A tyrosine on a strand near the N-terminus marks this site on the pyrimidine/purine nucleoside phosphorylase of Aliivibrio fischeri: four residues of the starting nanobody gather around it. Every structure and every effect on binding described here is computed, not measured.

Target: MLTVNSYFEDKVKSIGFEQNSNAISVGVMLPGNYTFGTAAAEKMSVITGALTIKRSTDADWVTFSSGEDFSVEGNSSFEVKVEIETAYLCEYL

Starting nanobody: QLQLVESGGGLVQAGGSMRLSCAASRNIGDYFVGWHRQAPGKQRELVAKILFGAAYYADSVKGRFTISRDNTKNTVYLQMNSLKVEDTAVYYCAAIRLYDTTTYWGQGTQVTVSS

Structure prediction before any mutation:
Amino acid sequence: MLTVNSYFEDKVKSIGFEQNSNAISVGVMLPGNYTFGTAAAEKMSVITGALTIKRSTDADWVTFSSGEDFSVEGNSSFEVKVEIETAYLCEYL
Amino acid sequence: QLQLVESGGGLVQAGGSMRLSCAASRNIGDYFVGWHRQAPGKQRELVAKILFGAAYYADSVKGRFTISRDNTKNTVYLQMNSLKVEDTAVYYCAAIRLYDTTTYWGQGTQVTVSS
Repeated sequence: MLTVNSYFEDKVKSIGFEQNSNAISVGVMLPGNYTFGTAAAEKMSVITGALTIKRSTDADWVTFSSGEDFSVEGNSSFEVKVEIETAYLCEYL
Repeated sequence: QLQLVESGGGLVQAGGSMRLSCAASRNIGDYFVGWHRQAPGKQRELVAKILFGAAYYADSVKGRFTISRDNTKNTVYLQMNSLKVEDTAVYYCAAIRLYDTTTYWGQGTQVTVSS
């Protein structure tokens, strides 16, 4: 089953699914600034574009581009700046 | 506002089975939904959670408990088999929408496992 998700007034859209007992989503973020809550730990992978993020443990903003990934702690949140349309994959741990 | 109502708790003998239900007031397809429990004098602990269809279980319940969801009924279930006295607790349903920071909780349902 595919779950179609929309967040931030349609500026972020994703498709969620299960693969081999893992929750996964693939989505697109339009340019903007977002605050993402994390109910579970996540591994975020940038497919095309870039995400500039700041997690609670980061000293400063960090940019991840196509082919790069980063991890976020569960029970937390992180800030995201998006300058161009960016596609991503999220694995929920 | 999301409302969660648990049901199905009660008294059961060790080795028995019980099914808990968590009925949501609206569609929860893009929510993490979990069952937590709190035994007397202990901290609340995650028992099982589900997102999209992927389930996670605490080690203490793996192989005995099964979490499932029926999105057409906005309901999440916890099937508990091979119950042990140490499973005695108040069981809470919790839900949080993906990327949100607010967790919604039910009022809890008592599960008592007698020897």

Numbering is sequential along each chain, with no antibody scheme applied. The tyrosine is target Y7, which hydrogen-bonds to binder D30 in CDR1 and lies against R97, L98 and Y99 in CDR3. Target Y92 is a second hub, contacted by binder F32, L51, F52, L98 and Y99, while CDR2 covers target G16, F17, N22 and A23.

Problem. How does D30M/F32W/A54M compare with the starting design?

Solution. It ranks far worse, and cannot be placed reliably on the target. Originally, binder D30 bonds to target Y7, F32 rests on target A39, A40 and Y92, and A54 meets target N22 and A23. Lost polarity or added bulk could be responsible, but the three mutations cannot be separated.

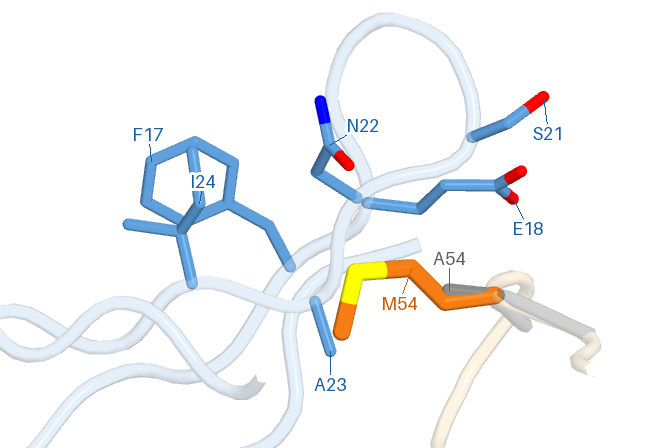
A54M beside target N22 and A23, with the old side chain gray, the new one orange and target residues blue. The close-ups each come from a single predicted structure, whose polar contacts are dashed; some don't hold up in repeat predictions, and the text doesn't count them.

Problem. What does G29N/G53H/D100T, one mutation in each CDR, do to the starting design?

Solution. The modelled interface improves, making this the best design so far. All three positions are peripheral. Binder residue 29 still grazes target T3, residue 53 brushes target M1 as well as E18, and residue 100 brushes target T38 as well as G37. Such faint contacts do not explain the gain.

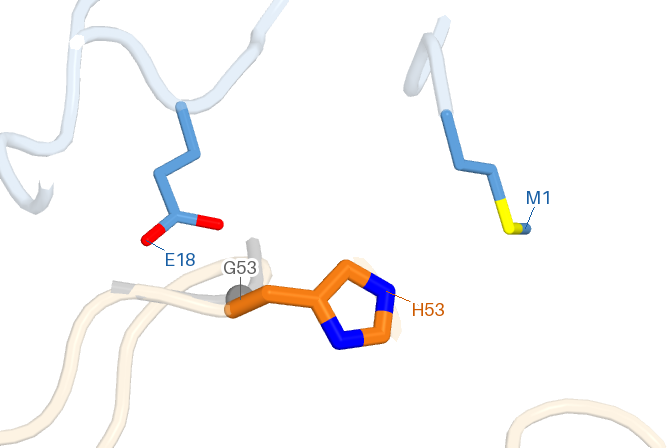
G53H with target M1 and E18.

Problem. With those three mutations carried forward, what follows from D30L?

Solution. The variant ranks much lower and has no dependable pose. The binder's aspartate lies against target N5 and Y7 and hydrogen-bonds to the latter. Leucine has a similar branched shape but no side-chain oxygen, which suggests that this spot needs polarity.

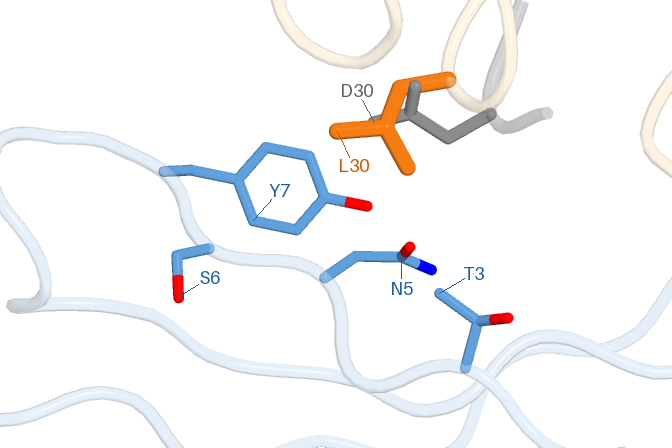
D30L with target N5 and Y7.

Problem. How do the two beta-branched side chains of D30V/L51I fare?

Solution. They rank far worse, leaving the binding mode uncertain. Valine cannot reproduce the bond to target Y7, and isoleucine reshapes the CDR2 side chain that fits against target A23 and Y92. Given D30L, the change at position 30 may suffice, so L51I cannot be judged.

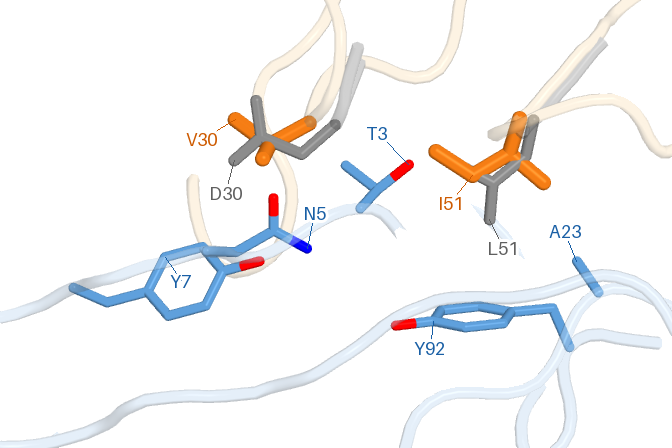
D30V/L51I with target N5, Y7, A23 and Y92.

Problem. What is the effect of H53K in CDR2?

Solution. It ranks higher and becomes the best design so far. Histidine only skims target M1 and E18, whereas lysine settles against E18. A long, positively charged side chain plausibly suits that glutamate, although no salt bridge is modelled. The gain comes even as binder F52 loses contact with target T3.

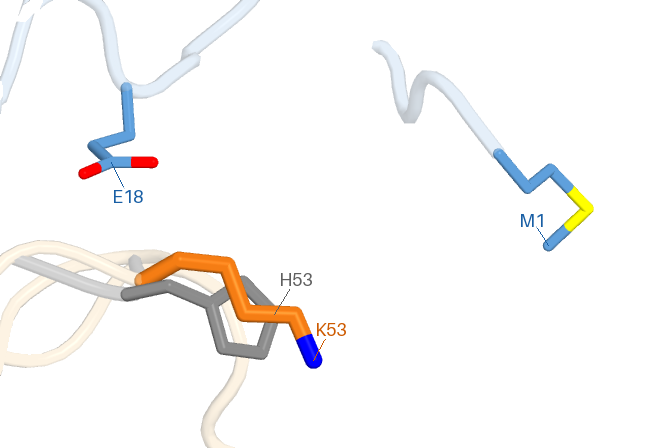
H53K with target M1 and E18.

Problem. With binder K53 in place, where does L51F rank?

Solution. Far lower, with no trustworthy placement. Binder L51 sits against target A23 and Y92. Phenylalanine is also hydrophobic, so the likely difficulty is fitting a larger, rigid ring into that space.

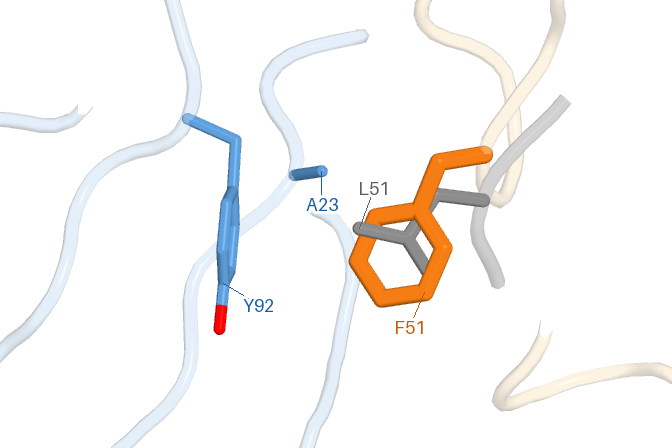
L51F with target A23 and Y92.

Problem. What happens when F32M/Y99F changes an aromatic residue in both CDR1 and CDR3?

Solution. The modelled interface deteriorates. Binder M32 keeps target A40 but lets go of A39 and Y92. Binder F99 retains the contacts with target Y7 and F36 and the backbone bond to G37, but lacks the hydroxyl that, in the best design so far, bonds to target Y88. Neither loss is tested alone.

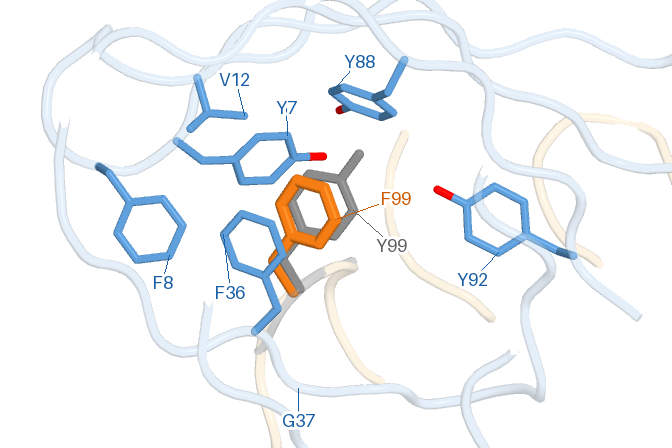
Y99F with target Y7, F36, G37 and Y88.

Problem. How does the design respond to F32L/T100S/T101S?

Solution. It ranks much worse, and no convincing complex emerges. The two CDR3 threonines make only glancing contact around target G37, while binder F32 spans target A39, A40 and Y92. Losing that ring is the likelier cause, though the serines could also alter the loop.

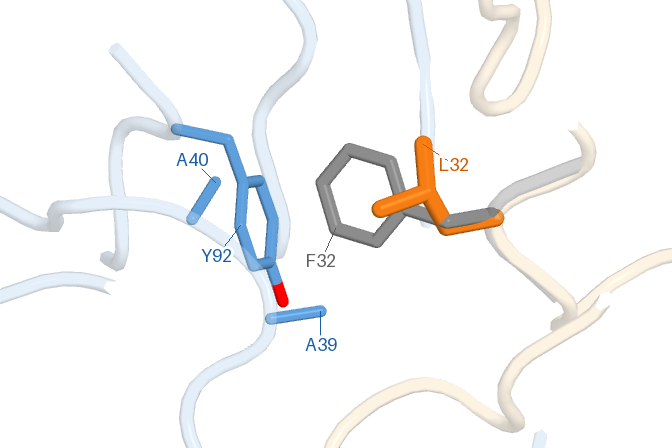
F32L with target A39, A40 and Y92.

Problem. What comes of F52S/R97Q, which puts neutral polar residues in CDR2 and CDR3?

Solution. The pair ranks far lower, with its pose unresolved. Binder F52 covers target G16, F17 and A23, and binder R97 leans on target Y7 while bonding to the backbone of S6. Serine offers little nonpolar surface and glutamine is shorter than arginine, so either could matter.

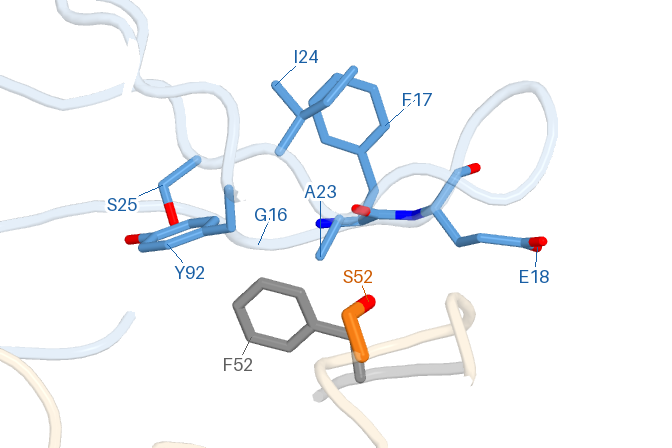
F52S with target G16, F17 and A23.

Problem. How does F52I fare on its own?

Solution. It too ranks far worse and lacks a reliable pose. This isolates binder position 52, where hydrophobicity is apparently not enough. A flat ring probably lies over target G16, which has no side chain, better than branched isoleucine can.

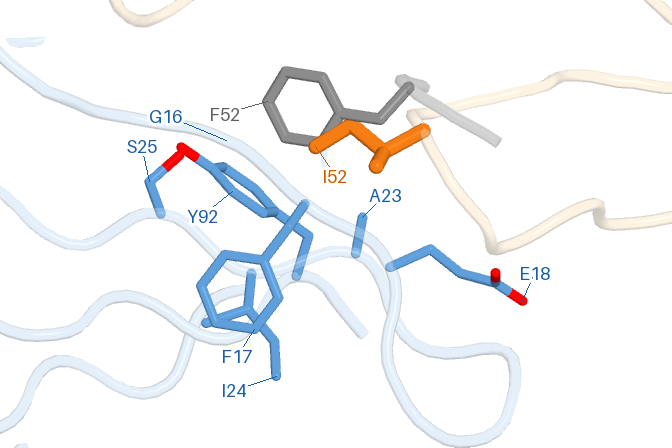
F52I with target G16, F17 and A23.

Problem. What does D30N, an exchange of acid for amide, do?

Solution. The variant ranks lower. Binder N30 still touches target N5 and Y7 and keeps the hydrogen bond to Y7, so the contacts do not account for the drop. One possibility is that a charged carboxylate accepts that bond better than a neutral amide.

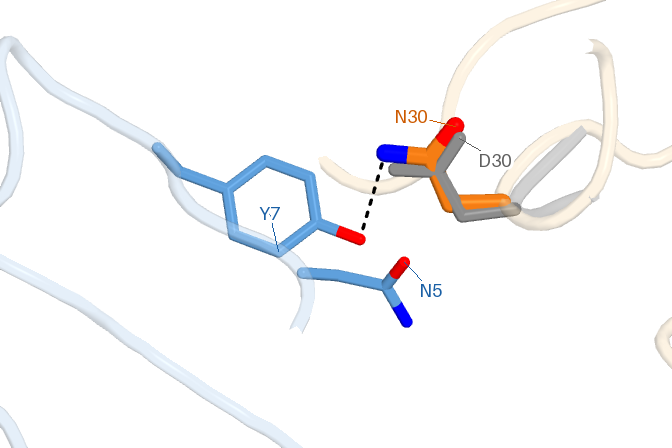
D30N with target N5 and Y7.

Problem. Where does L51W/K53T/R97V stand against the best design so far?

Solution. It ranks far worse, with no settled position on the target. Tryptophan adds bulk beside target A23 and Y92, threonine removes the positive charge near target E18, and valine's side chain cannot bond to target S6. L51F makes crowding plausible, but all three may contribute.

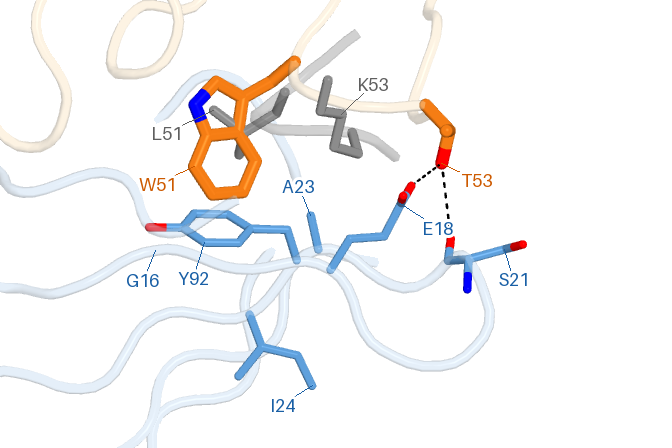
L51W/K53T with target E18, A23 and Y92.

Problem. What results when A55P/T100G introduces a proline in CDR2 and a glycine in CDR3?

Solution. The modelled interface deteriorates. Binder residue 55 has no lasting contact with the target before or after, and residue 100 loses only a faint touch on target T38 while staying near G37. The contacts explain little; altered backbone flexibility may be the cause.

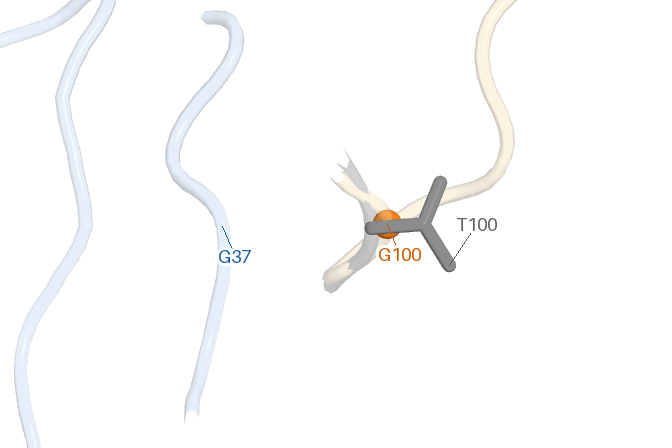
T100G with target G37.

Problem. How does the combination L51F/F52V/Y99F rank?

Solution. Much lower, and its placement is uncertain. L51F already causes a large drop alone. Valine removes the binder ring over target G16 and F17, much as isoleucine does, so little can be learned about Y99F and its missing hydroxyl.

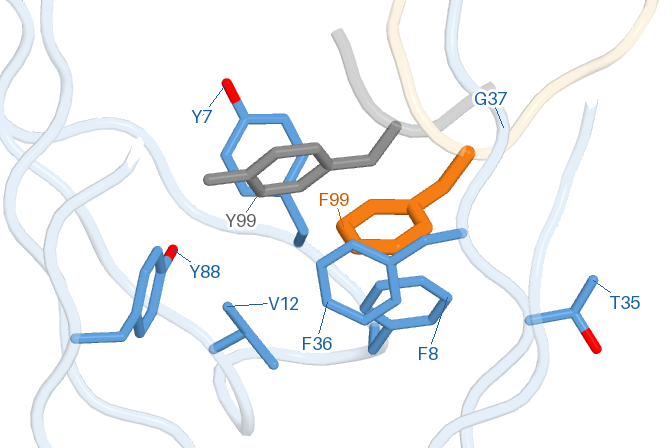
Y99F with target Y7, F36, G37 and Y88.

Problem. What does D30I do in CDR1?

Solution. The modelled interface deteriorates sharply. Isoleucine still lies against target N5 and Y7, but the hydrogen bond is gone, and binder R97 also loses its contact with Y7. Leucine and isoleucine both cost more than asparagine, which supports a need for a hydrogen-bonding side chain here.

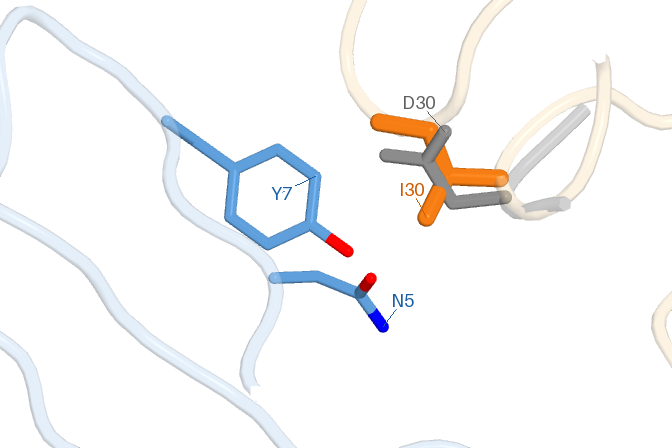
D30I with target N5 and Y7.

Problem. What is the result of replacing two binder tyrosines through Y56R/Y99H?

Solution. This variant ranks better and is now the best design so far. In CDR2, Y56 has no consistent partner, whereas R56 hydrogen-bonds to target N22 and the backbone of S21. Binder H99 gives up the bond to target Y88 but preserves the contacts with Y7 and F36 and the backbone bond to G37. Arginine's reach and donor groups offer a plausible explanation, though neither mutation is isolated.

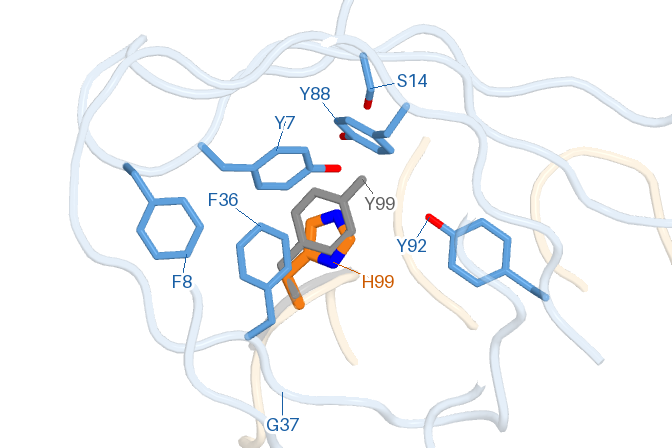
Y99H with target Y7, F36, G37 and Y88.

Problem. Starting from the design with R56 and H99, how does F32I/F52L/T100S fare?

Solution. It ranks worse. Binder I32 holds target A39 and A40 but no longer reaches Y92. Binder L52 stays on target G16 and F17 while trading A23 for E18, and binder S100 slips away from target T38. The aliphatic replacements may span these surfaces less well than rings, though their separate effects are unknown.

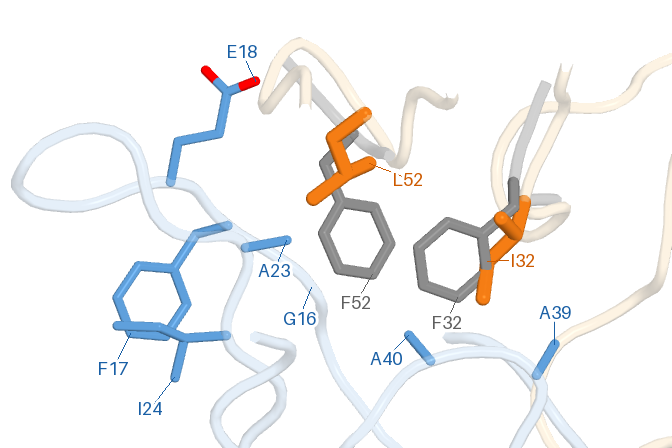
F32I/F52L with target G16, F17, E18, A23, A39 and A40.

Problem. What does N29D/A54R/H99F do across the three CDRs?

Solution. The variant ranks lower, despite several new contacts. Binder D29 bonds to target T3. Binder R54 trades target E18 for S21 and bonds to the backbone of target Y92, a residue that binder F52 now touches too. Binder F99 keeps the histidine's contacts. However, binder R56 loses its bonds to target S21 and N22, perhaps because the two arginines compete for the same region.

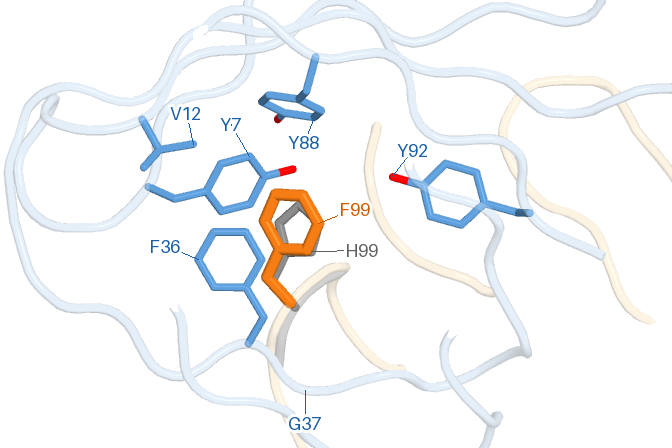
H99F with target Y7, F36 and G37.

Problem. How does K53Y/R56S/L98W compare with the best design so far?

Solution. It ranks far worse and yields no credible pose. Tyrosine removes the charge beside target E18, serine is probably too short to reach target S21 and N22, and tryptophan may crowd the spot where binder L98 meets target Y92. Any of these could contribute.

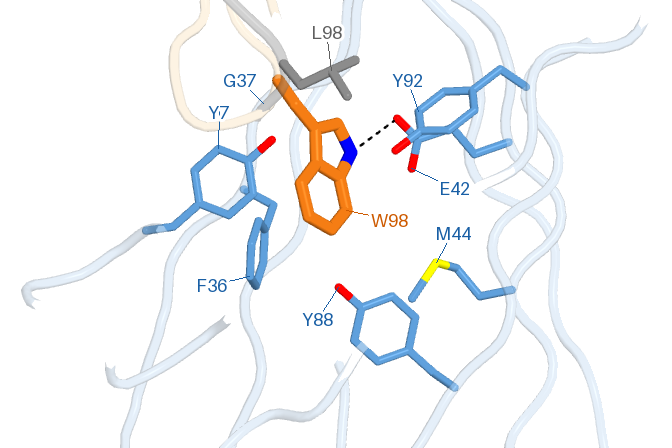
L98W with target Y7, F36 and Y92.

The best design overall is the Y56R/Y99H variant, which differs from the start by G29N/G53K/Y56R/Y99H/D100T. It ranks far better than the starting design, and its interface is predicted with moderate confidence.

Final nanobody: QLQLVESGGGLVQAGGSMRLSCAASRNINDYFVGWHRQAPGKQRELVAKILFKAARYADSVKGRFTISRDNTKNTVYLQMNSLKVEDTAVYYCAAIRLHTTTTYWGQGTQVTVSS

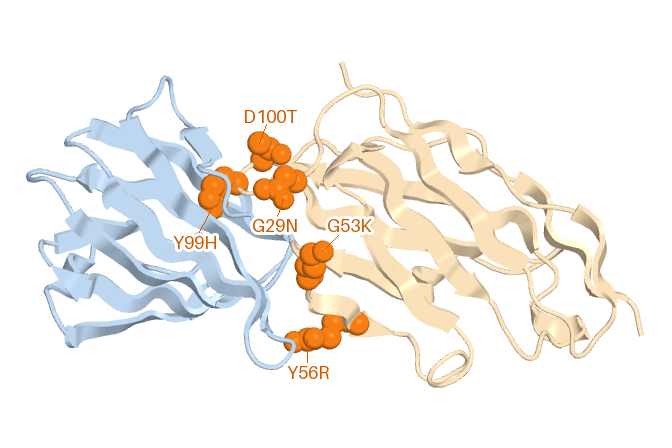
The whole final complex, with the target pale blue, the binder pale orange and side chains that differ from the start as orange spheres.

The predictions favor a binder that surrounds target Y7 with an aspartate at position 30, an arginine at 97 and a ring at 99, whose backbone pairs with target G37. Histidine serves at 99, so a tyrosine hydroxyl appears dispensable, at least alongside binder R56. Around target Y92 they favor binder F32, L51 and L98, with the flat ring of binder F52 over target G16, F17 and A23. In the rest of CDR2, they favor lysine at 53 beside target E18, a small residue at 54, and arginine at 56 reaching target S21 and N22.

The evidence is firmest at binder positions 30, 51, 52 and 53, each mutated alone; the rest comes from combinations and modelled contacts. For predicted binding, avoid hydrophobic residues at 30, aromatic bulk at 51 and loss of the ring at 52 or, less certainly, at 32. Be wary, too, of a long side chain at 54, whose new bonds may come at the expense of a neighbor's.